# Designing a minibinder against a Lacinutrix DUF2147 protein

The target is a DUF2147 domain-containing protein from Lacinutrix.

Target sequence: MSKYLLIFMLLISFSGNAQDIFGKWKTIDGQNNEAKSIVEIYERDGEVFGRIIDILNPENKKALCTNCEGEDYNKPVLGFELIKNLSKDGKYYKNGTIFDPEHGKKFKCRLMLTEDPDVLQVRGYVAFLYSTQYWQRVE

Starting binder: QEEEKYNNKDEVYIDEDFEEPSEEEEKKILEEYQKELKKSEKKKKKKSSYSGYFPDFSLLADIADKLQ

Structure prediction before any mutation:
């Protein structure tokens, strides 16, 4: 009897599947429910960031951030790191920012994985006001 | 009975758990919120479905501009 067959079966059984908020997410247009871009969310130095890694409409793939200020003015939107410096607080990732490159505006950001692990709640805040988006995990 | 569980509309809400500003400051913010909400309702009636490459935070952004 081969103990290596048992070890091999155990290795196959341990597929990782607890991704939390990390990975690739489709941003969803609230007017027509179509995906507009892909954002990748990742950890760097104990903090959470997000970057636009794809723009789904070919006409927009070379878009520049013309509404950005300072050093970000006219940067390509593709590759732009729009989510910065979030930290985990219970089920929330917060205390950082999300930047809307179409409007050139930065908001305080809160992320939360919903009860559906393939749906991410994304909130932007101005003072006590907030707006919410729901992004869908890329399969 | 309920709307779509994960609503992606460009809407702005009040965070009831926020540490409050003064009554005067809160009143000013709420007045700008209501004014921009009325503009947003007009904009929806005229709005094209095209919105570029990123989901719309436009109402929140408009409010932020007025509070500067």
């Amino acid at each position: 009897m081969s103990k290596y067959l048992l070890i091999f079966m155990l290795l196959i059984s341990f597929s990782g599947n607890a991704q939390d908020i990390f990975g690739k997410w489709k941003t969803i247009d609230g007017q027509n429910n179509e995906a507009k871009s892909i954002v990748e969310i990742y950890e760097r130095d104990g903090e959470v960031f997000g970057r636009i890694i794809d723009i789904l409409n070919p006409e927009n793939k070379k878009a520049l951030c013309t509404n950005c200020e300072g050093e970000d003015y006219n940067k390509p939107v593709l590759g732009f790191e729009l989510i910065k410096n979030l930290s985990k607080d219970g089920k929330y990732y917060k205390n950082g920012t999300i930047f809307d490159p179409e409007h050139g505006k930065k908001f305080k950001c809160r992320l939360m994985l919903t009860e559906d692990p393939d749906v991410l709640q994304v909130r932007g805040y101005v003072a006590f006001l907030y707006s919410t988006q729901y992004w869908q995990r890329v399969e | 009975q309920e709307e779509e569980k994960y609503n992606n509309k460009d809407e702005v809400y009040i965070d009831e758990d926020f540490e409050e500003p003064s009554e005067e400051e809160e009143k000013k913010i709420l007045e700008e919120y209501q004014k921009e909400l009325k503009k947003s309702e007009k904009k929806k009636k005229k709005k094209s479905s095209y919105s570029g490459y990123f989901p719309d935070f436009s109402l929140l952004a408009d409010i932020a501009d007025k509070l500067q």

All structures and outcomes here are computed predictions, and none has been tested by experiment.

## The N-terminal stretch and the loop before the third helix

The first candidate is Y6N, in the binder's N-terminal stretch, where the tyrosine rests against target T114, V119 and Y134. The variant shows a predicted loss of affinity, so the starting design remains the running best. No reliable bound arrangement emerges, which leaves the asparagine's contacts unknown. A small amide probably cannot cover the surface that the ring does.

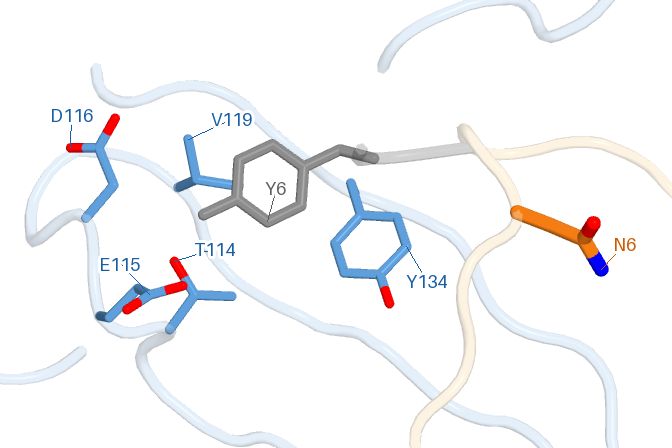
Y6N laid onto the earlier pose near target T114, V119 and Y134, with the old side chain gray, the new one orange and target residues blue. Here and below, any dashes link polar atoms that lie close in one sampled model; the text counts only contacts that most of the models share.

Y53L lies in the loop before the binder's third helix. The tyrosine touches target I55, N60, A63, V77, P101 and E102, and its backbone hydrogen-bonds to S37 and E102. The swap is predicted to improve binding and is carried forward. Leucine keeps the S37 bond and sits against target K36 and I55, while binder S48 gains a hydrogen bond to target E102. The smaller side chain may let the loop settle more comfortably.

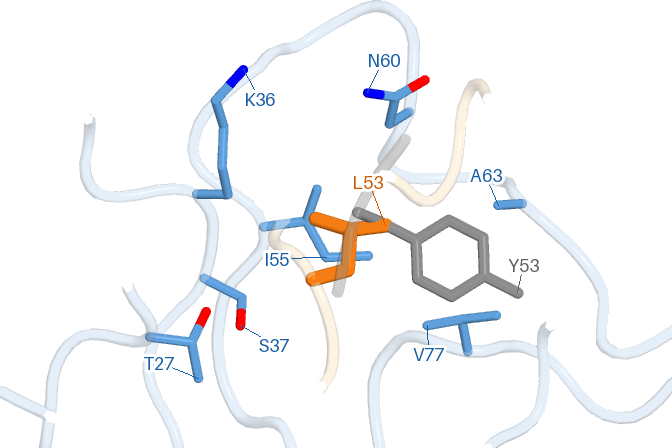
Y53L with target K36, S37, I55, N60, A63 and V77.

Next door, F54L replaces a ring that now lies against target I52, V77 and P101. One would expect this variant to bind more weakly than the running best. Leucine moves over to target I98, D100 and W135, and binder D56 ends up near the like-charged target D29. Leucine seems a poor fit for the ring's site.

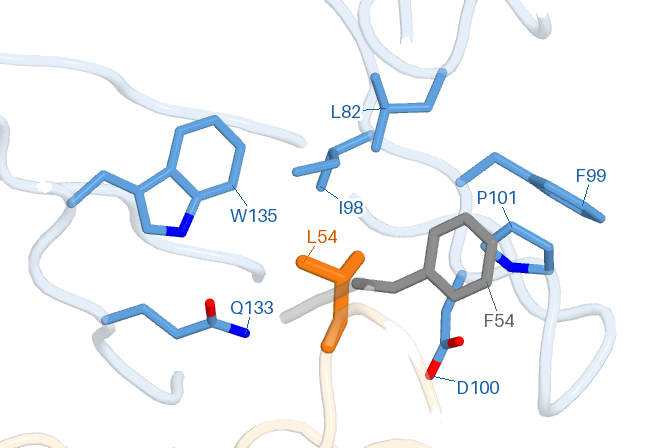
F54L with target I98, D100, P101 and W135.

E11D shortens a binder residue whose backbone hydrogen-bonds to target S131. Predicted affinity turns out lower. That bond survives, although binder K45 loses touch with target Q31, and binder F57 with target R123. The contacts at position 11 do not explain the drop.

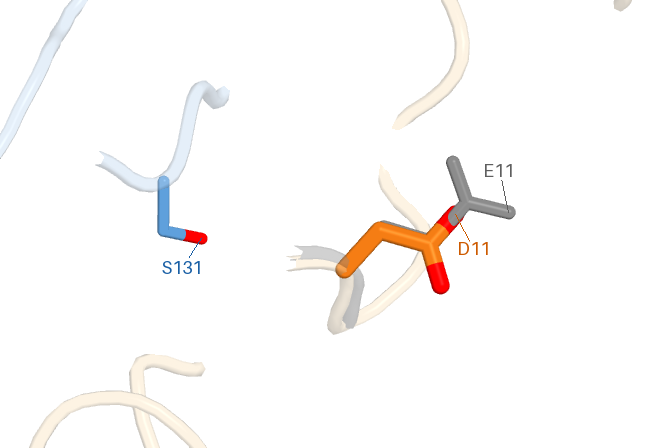
E11D beside target S131.

F57K changes a binder loop residue nestled among target F107, R123, G124, S131 and Q133. The prediction is a loss of affinity. Lysine finds no stable partner, and the backbone bonds from binder N8 and E11 to target Q133 and S131 disappear. A flexible, charged chain presumably cannot replace a flat ring here, especially beside an arginine.

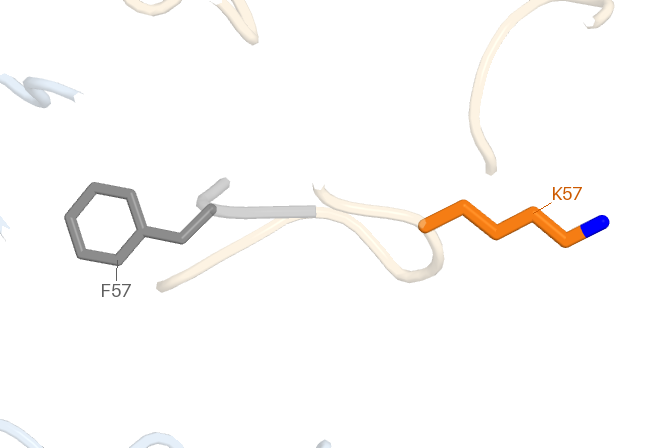
F57K, with the earlier binder laid onto the new pose.

## The helices and the target's V126 to L129 segment

P21Y falls between the binder's first two helices, where the proline touches target F128. The swap is predicted to make the design bind far better, and it joins Y53L in the running best. Tyrosine lies against both A127 and F128 of the target. Its broad ring likely shields this greasy loop from water more fully than proline can.

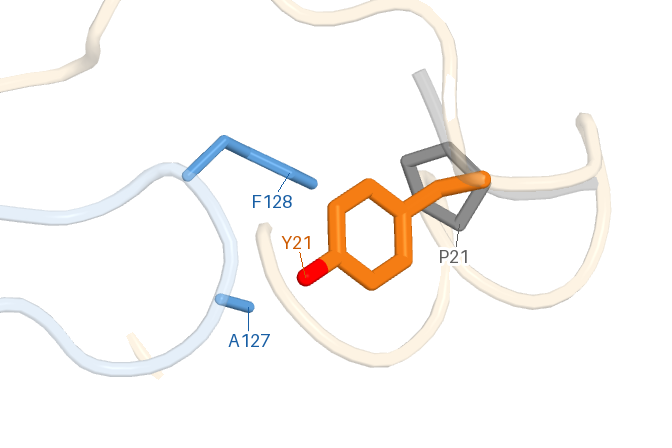
P21Y with target A127 and F128.

L60K alters the binder's third helix, where the leucine meets target F107, G124, Y125, V126, L129 and S131. One would expect the variant to bind far more weakly. Lysine makes no lasting contact, and the binder shifts on the target. Burying a charge in this largely nonpolar patch is probably too costly.

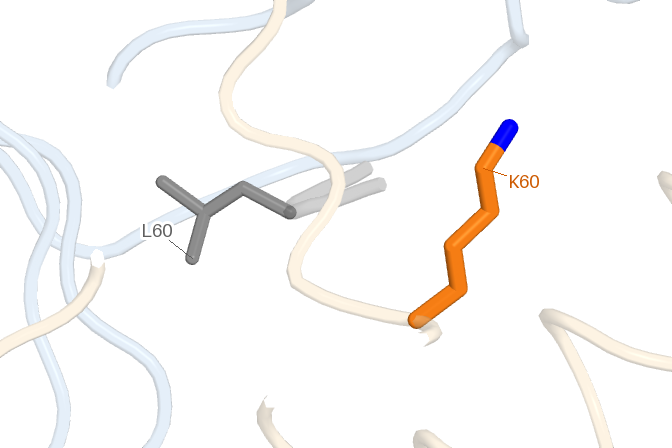
L60K, with the earlier binder laid onto the new pose.

D17E lengthens an acidic residue in the binder's first helix that has no persistent contact with the target. Computed affinity is about unchanged, and the swap is not kept. Glutamate also stays clear of the target, which likely explains the tolerance. Elsewhere, binder V12 picks up a contact with target L129.

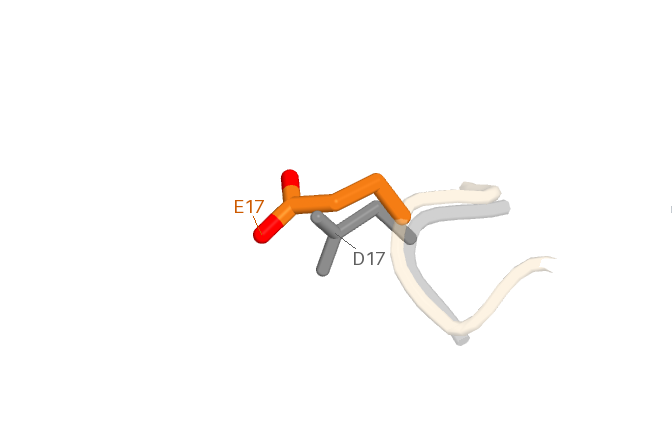
D17E in the binder's first helix.

E26R reverses a charge in the binder's second helix, at a residue that leans on target F128. The variant gives a predicted gain in affinity and becomes the running best. Arginine touches F128 too, and its positive charge may suit the aromatic ring better, though the contacts do not establish this. Binder V12 again meets target L129, but it did so with D17E to no clear benefit.

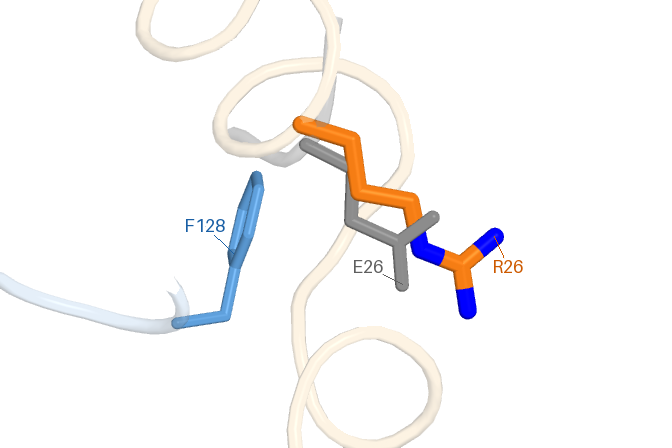
E26R beside target F128.

## Polar side chains along the interface

D65E, in the binder's third helix, lengthens an aspartate that forms a salt bridge with target K105. The design is predicted to bind much as before, so D65 stays. Glutamate retains the bridge and also lies against the lysine. Either acid can apparently reach it.

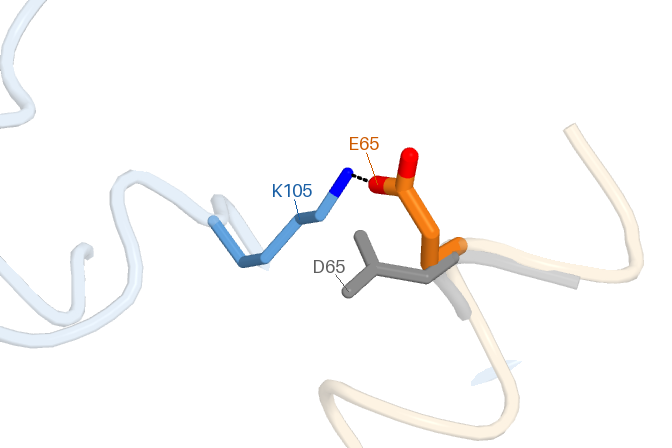
D65E beside target K105.

N7S replaces a binder residue that only grazes target T132 and Y134. One would expect this variant to bind about as tightly as the running best, and it is not adopted. Serine merely brushes Y134, so this position probably contributes little with either side chain.

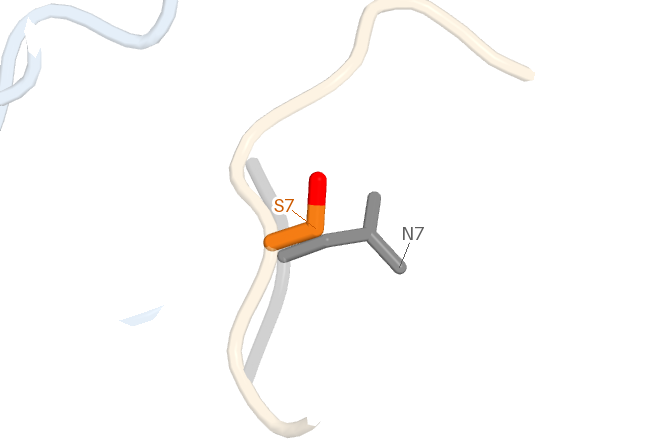
N7S in the binder's N-terminal stretch.

D56N removes a charge from a binder loop residue in faint contact with target Q133. Predicted affinity comes out lower. Asparagine settles against Q133 and bonds through its backbone to target S131, but binder N8 loses its hold on Q133 and binder S48 its bond to target E102. The new contacts may come at the expense of more useful ones.

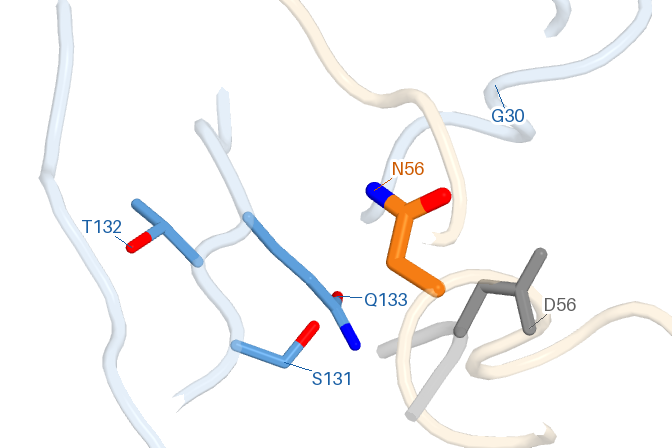
D56N with target G30, S131, T132 and Q133.

## Nonpolar contacts and the target's Q133 and Y134

F54L returns, now in a binder carrying P21Y and E26R as well as Y53L. The ring still rests on target I52, V77 and P101. The variant again shows a predicted loss of affinity. Leucine keeps only I52, and binder N8 lets go of target Q133. It lands differently in the two backgrounds but leaves V77 and P101 in both, suggesting that the larger ring is needed to span this site.

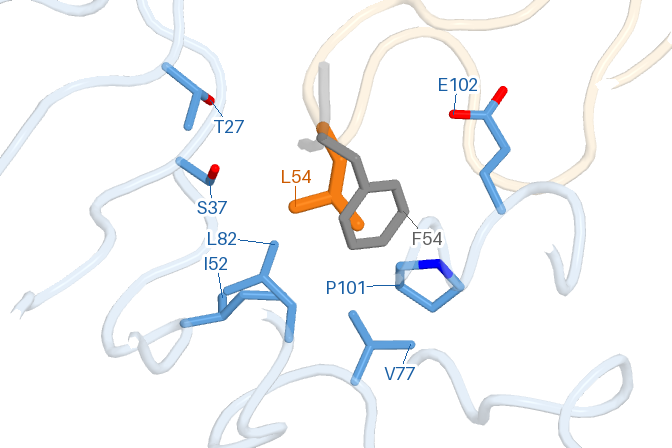
F54L with target I52, V77, L82 and P101.

Y33F removes the hydroxyl from a ring in the binder's second helix that lies on target L129. The swap is predicted to make little difference to binding, and Y33 stays. Phenylalanine makes the same contact, so the hydroxyl appears dispensable.

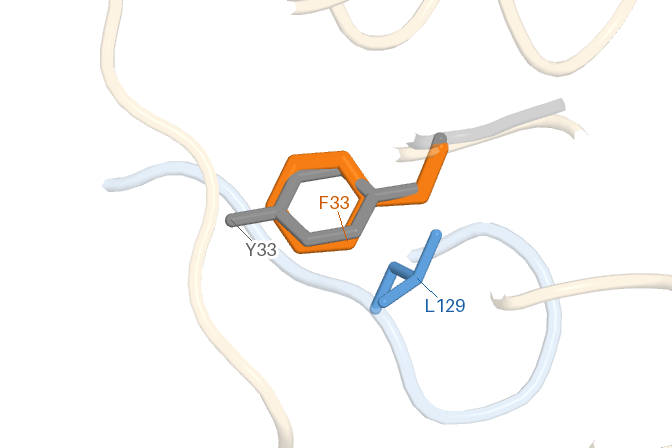
Y33F beside target L129.

I14V trims a binder side chain that sits against target F128. One would expect the variant to bind about as tightly as the running best, which is retained. Valine still reaches F128, so the missing methyl group probably adds little.

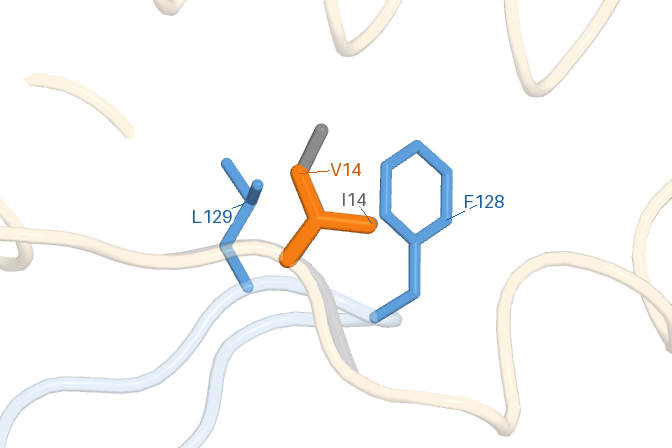
I14V with target F128 and L129.

N8V replaces a binder asparagine that lies against target Q133, bonds to it through the binder backbone, and also hydrogen-bonds to the backbone of target Y134. Computed affinity turns out far lower. Valine only skims target G30, and binder Y6 loses contact with target T114. Without an amide to bond to Y134, this stretch likely loses an anchor.

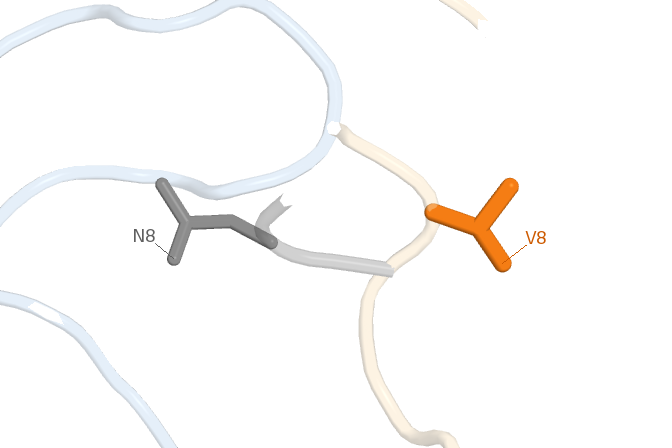
N8V, with the earlier binder laid onto the new pose.

## What the target wants from a binder

The best design overall is Y53L+P21Y+E26R. It has a confidently modelled interface and is predicted to bind far better than the starting design.

Final binder: QEEEKYNNKDEVYIDEDFEEYSEEERKKILEEYQKELKKSEKKKKKKSSYSGLFPDFSLLADIADKLQ

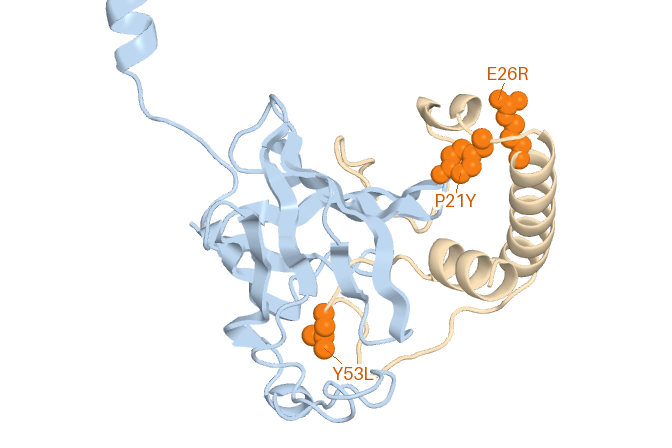
The final complex, with the target pale blue, the binder pale orange and the side chains changed by Y53L+P21Y+E26R as orange spheres.

The predictions favor generous nonpolar cover for the target's V126 to L129 segment. On the binder, that means tyrosine over proline at position 21 and leucine over lysine at 60, with arginine preferred to glutamate at 26, beside target F128. They also favor keeping the binder's aromatic Y6, F54 and F57, although leucine does better than tyrosine at 53.

Among polar binder residues, N8 appears especially important, probably for its bond to the backbone of target Y134. E11 and D56 are best left alone, since even conservative swaps lower predicted affinity. The conservative swaps tried at binder positions 7, 14, 17, 33 and 65 are tolerated.

The changes to avoid, by these predictions, are lysine at binder position 57 or 60, smaller side chains in place of the rings at 6 and 54, and a nonpolar residue such as valine at 8.